# Editing a minibinder against a GNAT family acetyltransferase

The target is a GNAT family acetyltransferase.

Target sequence: MKFNMVENNVVLLRPLVRGDSPALLAAGSYPEIWSYMSTTIEDESDVHNFVENALSNKSLMKEYPFVIVDKLSGQIIGSTRFMDIDSKHQRLEIGTTWLTPSFWRTAVNTNCKYLLLTYCFEVLGLQRVQIKTDHDNLRSQKAIERIGATKEGVLRNHMIRKDGSTRHTVMYSITLQEWPKVKAHLEILLEME

Starting binder sequence: SRDVGVTLAQILAEALRHARSPDERDDVARVLEAFRERNGIPSEDAPLTREQLREIARLLREVAAKHGRDYSDYTDLIVPLIMR

Structure prediction before any mutation:
Amino acid sequence: MKFNMVENNVVLLRPLVRGDSPALLAAGSYPEIWSYMSTTIEDESDVHNFVENALSNKSLMKEYPFVIVDKLSGQIIGSTRFMDIDSKHQRLEIGTTWLTPSFWRTAVNTNCKYLLLTYCFEVLGLQRVQIKTDHDNLRSQKAIERIGATKEGVLRNHMIRKDGSTRHTVMYSITLQEWPKVKAHLEILLEME
Amino acid sequence: SRDVGVTLAQILAEALRHARSPDERDDVARVLEAFRERNGIPSEDAPLTREQLREIARLLREVAAKHGRDYSDYTDLIVPLIMR
């Protein structure tokens, strides 16, 4: 699969590049972003590791990292990735998604999901897009369900967190056959936000 | 999914069920009644246009913000009414 940038009047999702490190550090230096994530961005070493990991996985064709650009300010305000890319089975995951906290109470996430899902189903012709989150992250679970994704179940003892505790992972998905209804739902959400 | 089938009565019922305090309930009721009057809507049972629904969503987000609620709490109530 080959991937391109996606955009609308609210956001631009473009490929992450190494030069984005200072802006990603500025946007990501809020501890509350990382409470349920396997990584953190607190300093220059953290953002270096974040960016190198993203670019390494891109070079291995495992992931495709985007930066999220706010169209109004022109600033990088977060990132997201295509993950677990499987061309044979025409599926991928949208994950490692974060926004700087000032954009958490805005339509940005809905716009990002709308653009990425439209791209996945209508341009790439995928069969399945999945989204996973920590079973303790109720805010993330609510956000994924709001998008119209179907909860498939809980992957028990799926990961070990940074602190050594066990994470259960909630699995959500959208299938190609569900996409027209999910798209209509997202369009109404965007209209009402 | 037809936007002309949604009424103020339906929105008010859902919004009052979700409000967490008497003050929030009063604000919801006040905002929606002012909207009805301002727009010349003859009754709470009259169907709303899509444009009217967008404005109602905006007004309820302001109520949500005043009361420390999530901005999506009222959007989440309106969207299913449109989709049914």

All structures and binding effects here are computed, not measured, and may be mistaken.

## V to A at position 4, S to G at position 72

Do these edits hurt or help the starting binder's binding?

Prediction: They help. The starting design has no reliable pose for comparison, and neither new residue steadily touches the target, so contacts do not explain the gain. This design becomes the running best.

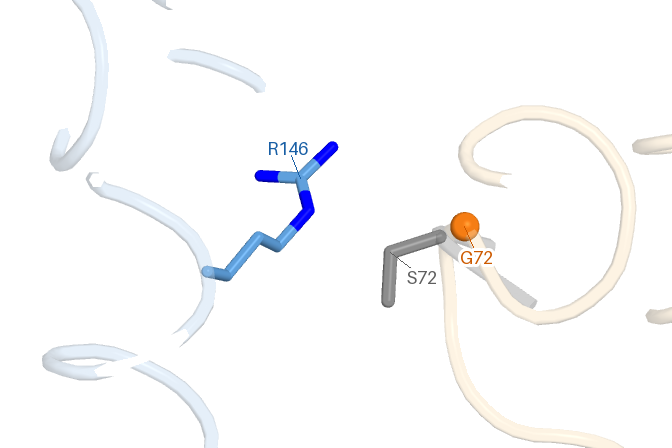
S to G at binder position 72 near target R146, with the old side chain gray, the new orange and target residues blue. The close-ups each come from a single predicted structure, whose polar contacts are dashed; the description keeps to bonds found in a majority of the models.

## H to I at position 18, A to S at position 57

What is the binding outcome of this pair?

Prediction: An improvement. Binder position 18, in helix 1, stays off the target, while position 57, in helix 3, rests against target M192 before and after. The cause is unclear, but both edits carry forward.

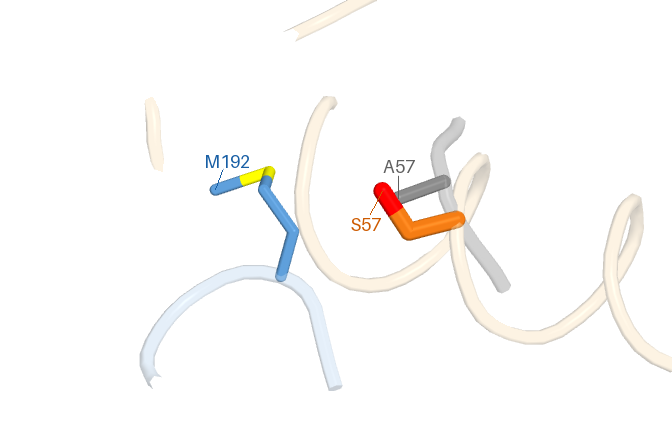
A to S at binder position 57, beside target M192.

## D to A at position 23, I to V at position 41

True or false: this design would bind better than the running best.

Prediction: False, the two would tie. Neither binder position, in helix 2 and a loop respectively, holds a target contact before or after. The edits are dropped.

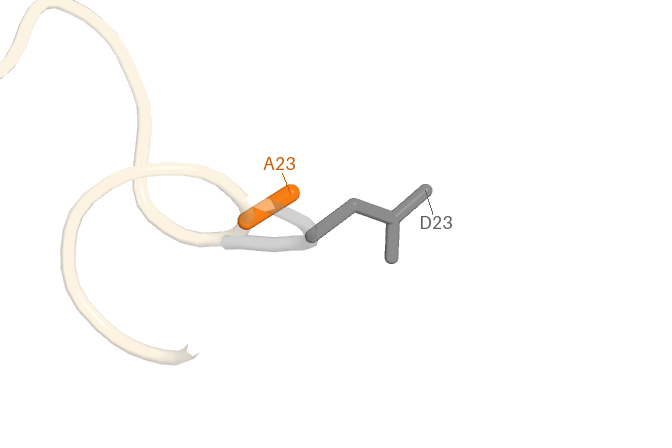
D to A at binder position 23, with no target residue nearby.

## R to H at position 50, D to Q at position 76

Do these edits impair binding?

Prediction: Yes, severely. In the running best, binder R50 in helix 3 forms a salt bridge with target E191, and binder D76 in helix 4 forms one with target R146. The edited design has no reliable pose, plausibly because neutral Q and mostly neutral H cannot replace those charges. It is discarded.

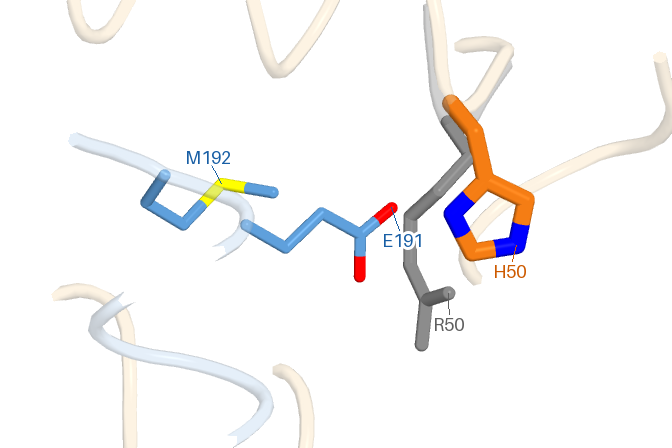
R to H at binder position 50, overlaid on the earlier pose near target E191 and M192.

## R to K at position 54, M to H at position 83

Does this pair hurt or help binding?

Prediction: It hurts. In binder helix 3, K54 still touches target E191 but loses the salt bridge that R made. In helix 4, binder M83 lay against target A184, H185 and I188, whereas the more polar H reaches only I188. Either loss could matter, and neither edit is kept.

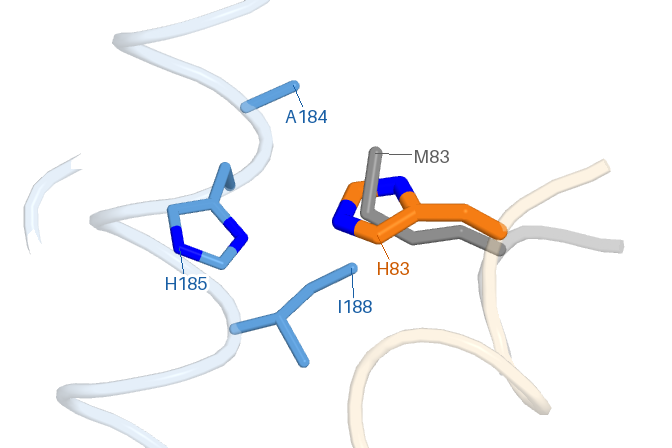
M to H at binder position 83, with target A184, H185 and I188.

## Q to E at position 10, D to A at position 26

What happens to binding with these edits?

Prediction: It improves. These positions, in binder helices 1 and 2, have no lasting target contact in either design, so the contacts offer no explanation. Both edits join the running best.

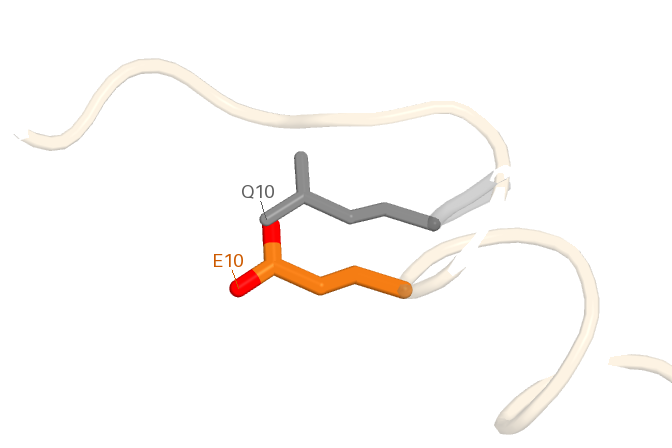
Q to E at binder position 10, with no target residue close enough to draw.

## E to R at position 33, L to I at position 77

True or false: this design would outperform the running best in binding.

Prediction: False, they would be about level. Neither position, in binder helices 2 and 4, engages the target before or after. Binder T75 gains contact with target M192 without evident benefit, and the running best stands.

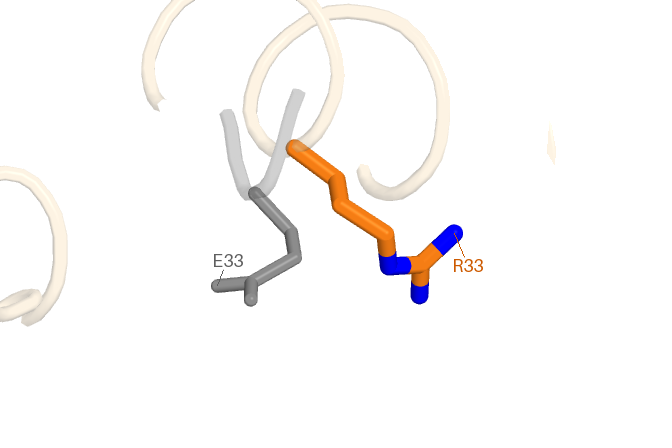
E to R at binder position 33, with no target residue in range.

## L to Y at position 53, Y to R at position 71

Does this pair weaken binding?

Prediction: Yes, greatly. Binder L53 in helix 3 sat against target M192, and binder loop residue Y71 against target R105, T106 and E193. Now no dependable pose emerges. The bulkier Y may crowd target M192, or the new R may repel target R105. Both edits are dropped.

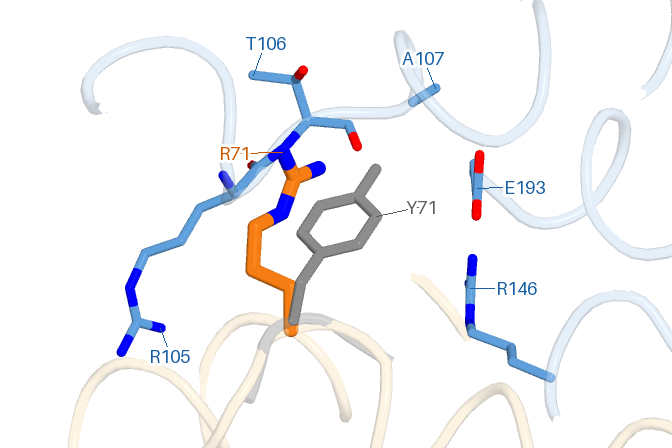
Y to R at binder position 71, overlaid on the earlier pose near target R105, T106 and E193.

## R to E at position 20, P to A at position 80

Say whether these edits hurt or help binding.

Prediction: They help greatly. Neither binder position, in a loop and helix 4 respectively, steadily touches the target before or after, but other contacts shift. Binder D70 switches its salt bridge from target K142 to R146, and binder D73 also gains one with R146. Binder Y71 gains a hydrogen bond to the target T106 backbone and stops packing against target E193.

Proline disrupts helices, so removing it may let helix 4 sit better, though the two edits are not tested separately. Both carry forward.

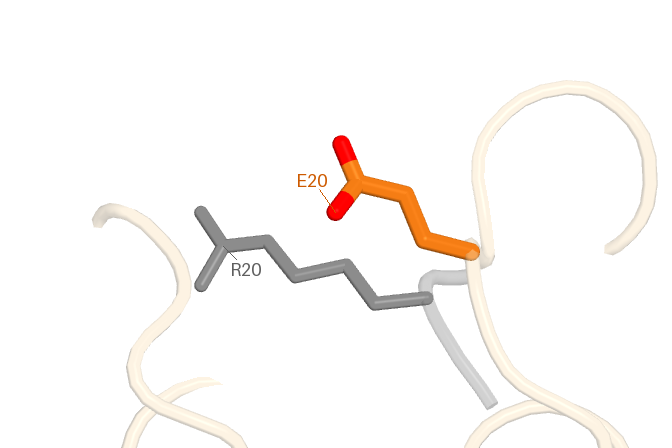
R to E at binder position 20, with no target residue nearby.

## D to I at position 76, V to L at position 79

What is the binding outcome of these helix 4 edits?

Prediction: A large reduction. Binder I76 still touches target R146 but cannot form the salt bridge that D made, and binder D73 loses its bridge to R146 too. The longer binder L79 keeps target I188 and L189 but trades M192 for H185, while binder I78 also leaves M192. Lost charge pairing, shifted packing or both may be responsible. Neither edit stays.

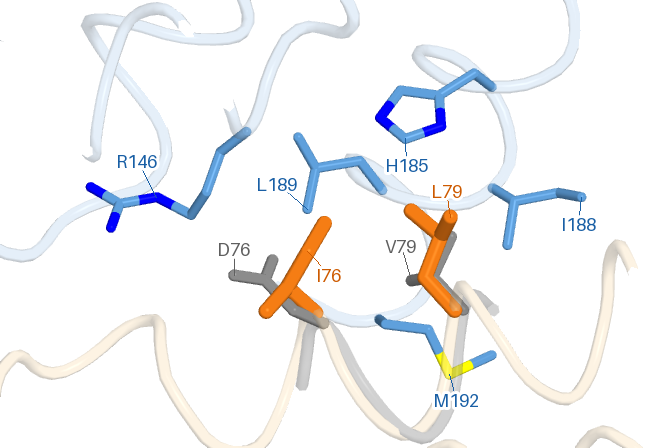
D to I at binder position 76 and V to L at position 79, with target R146, H185, I188, L189 and M192.

## R to M at position 50, D to S at position 73

True or false: this design would bind more strongly than the running best.

Prediction: False, it would fall far short. Binder M50 only grazes the target where R bridged to E191, and binder S73 loses the bridges D made to target K142 and R146. Binder D70 swings its bridge back to target K142, and binder Y71 loses its hydrogen bond to target T106. Removing the charges probably accounts for the drop. The design is set aside.

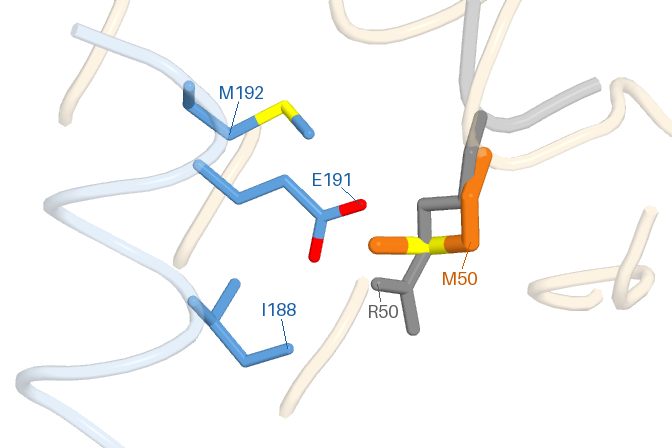
R to M at binder position 50, with target I188, E191 and M192.

## R to K at position 54, D to N at position 70

Is binding impaired by this pair?

Prediction: Yes, it is impaired. Binder K54 keeps its packing but again misses the salt bridge to target E191, suggesting that the reach or shape of R matters. In the binder loop, neutral N70 loses the bridge to target R146 and only brushes K142. Binder Y71, D73 and I78 also lose interactions with target T106, R146 and M192, respectively. The running best is unchanged.

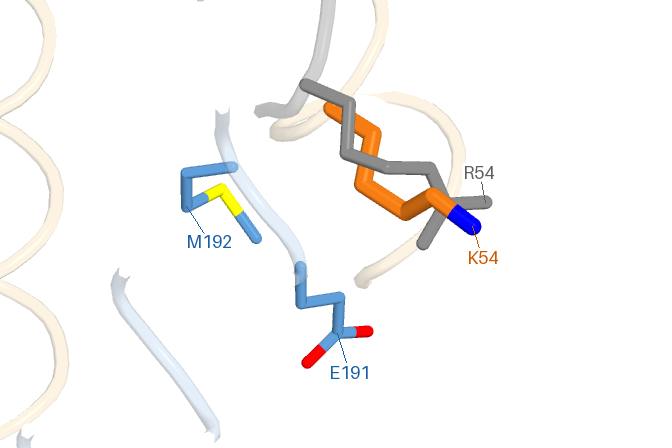
R to K at binder position 54, with target E191 and M192.

## I to W at position 82, M to V at position 83

Do these helix 4 edits hurt or help binding?

Prediction: They hurt badly. Both binder positions keep target I188, but 82 loses target M192, and 83 loses target A184 and H185. The new residues are still hydrophobic, so shape is the likelier problem: W may be too bulky, or V too short. Both are dropped.

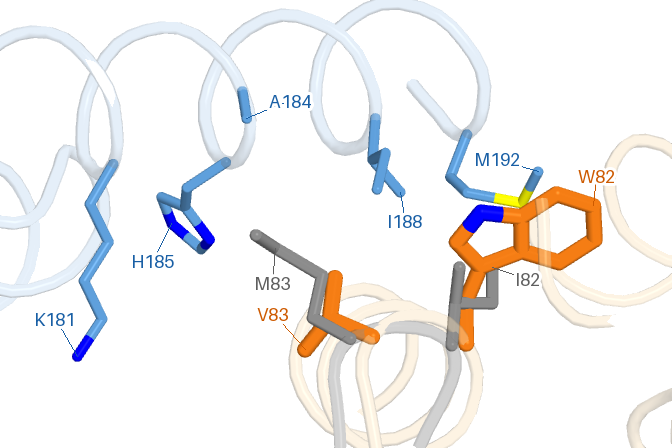
I to W at binder position 82 and M to V at position 83, with target A184, H185, I188 and M192.

## R to D at position 50, D to N at position 70

What does this pair do to binding?

Prediction: It reduces it sharply. Binder R50 and D70 bridged to target E191 and R146, respectively, and the edited design has no trustworthy pose. Binder D50 would probably repel target E191, while binder N70 has no charge to offer. The design is discarded.

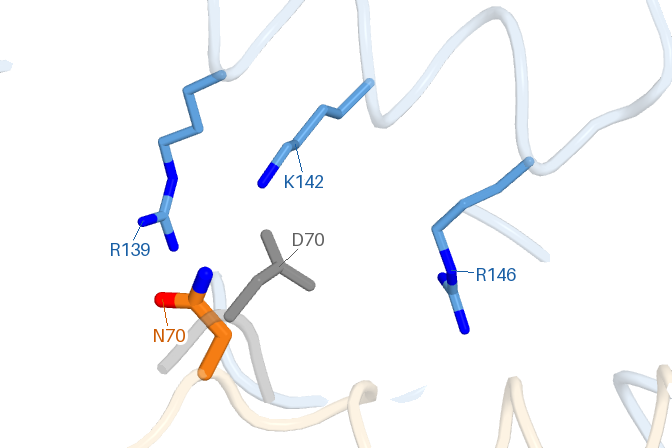
D to N at binder position 70, with target R139, K142 and R146.

## D to E at position 70, G to R at position 72

True or false: this design would beat the running best at binding.

Prediction: False, it would do far worse. Binder E70 keeps its charge yet loses the bridge to target R146 and scarcely meets K142. In helix 4, where G only skimmed target R146, binder R72 gains a salt bridge to target E193 and a hydrogen bond to the target T106 backbone. However, it presses a positive charge against target R146, which also loses its bridge with binder D73. These costs appear to outweigh the gains, and neither edit is kept.

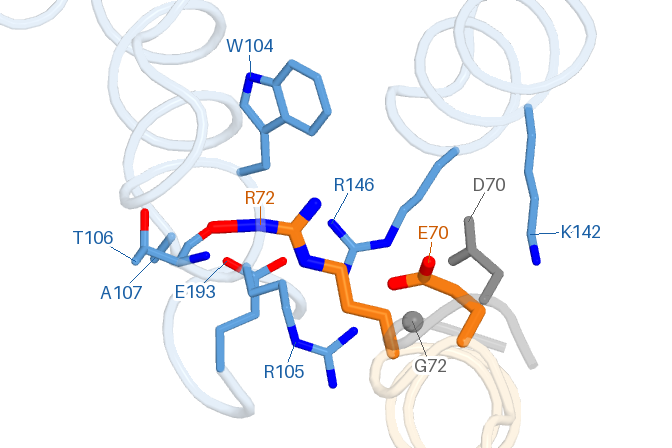
D to E at binder position 70 and G to R at position 72, with target T106, K142, R146 and E193.

## The best design and what the target wants

The best design carries A4, E10, I18, E20, A26, S57, G72 and A80, and is predicted to bind far better than the start.

Final binder sequence: SRDAGVTLAEILAEALRIAESPDERADVARVLEAFRERNGIPSEDAPLTREQLREISRLLREVAAKHGRDYGDYTDLIVALIMR

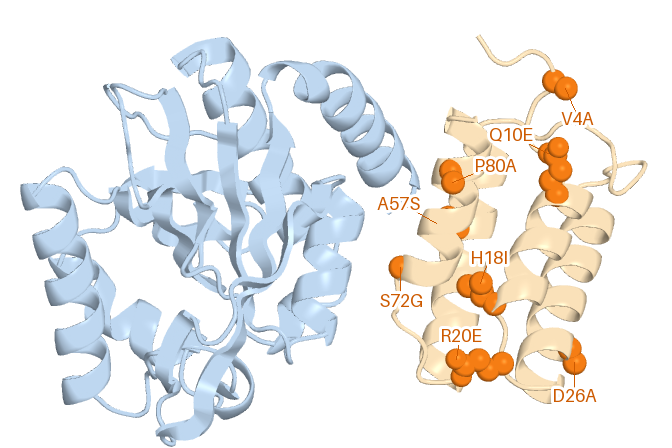
The final complex, with the target pale blue, the binder pale orange and side chains that differ from the start as orange spheres.

The predictions favor a hydrophobic center flanked by matched charges. Binder L53, T75, I78, V79, I82 and M83 cover the target helix around I188 and M192, which appears to suit medium-sized, largely nonpolar side chains.

On one flank, the predictions favor R at binder positions 50 and 54, facing target E191. On the other, they favor D at binder positions 70, 73 and 76, facing target K142 and R146. Aromatic binder Y71 lies against target R105 and hydrogen bonds to T106 and E193, while binder S57 and R61 hydrogen bond to the target M192 backbone.

Because the edits come in pairs, each single preference is an inference. The predictions argue against removing or reversing the paired charges, placing a positive charge beside target R146, or reshaping the hydrophobic center. Even R to K or D to E can cost a salt bridge. Most edits in the designs with predicted gains lie outside the direct contacts, so the favored approach preserves the interface and varies the residues around it.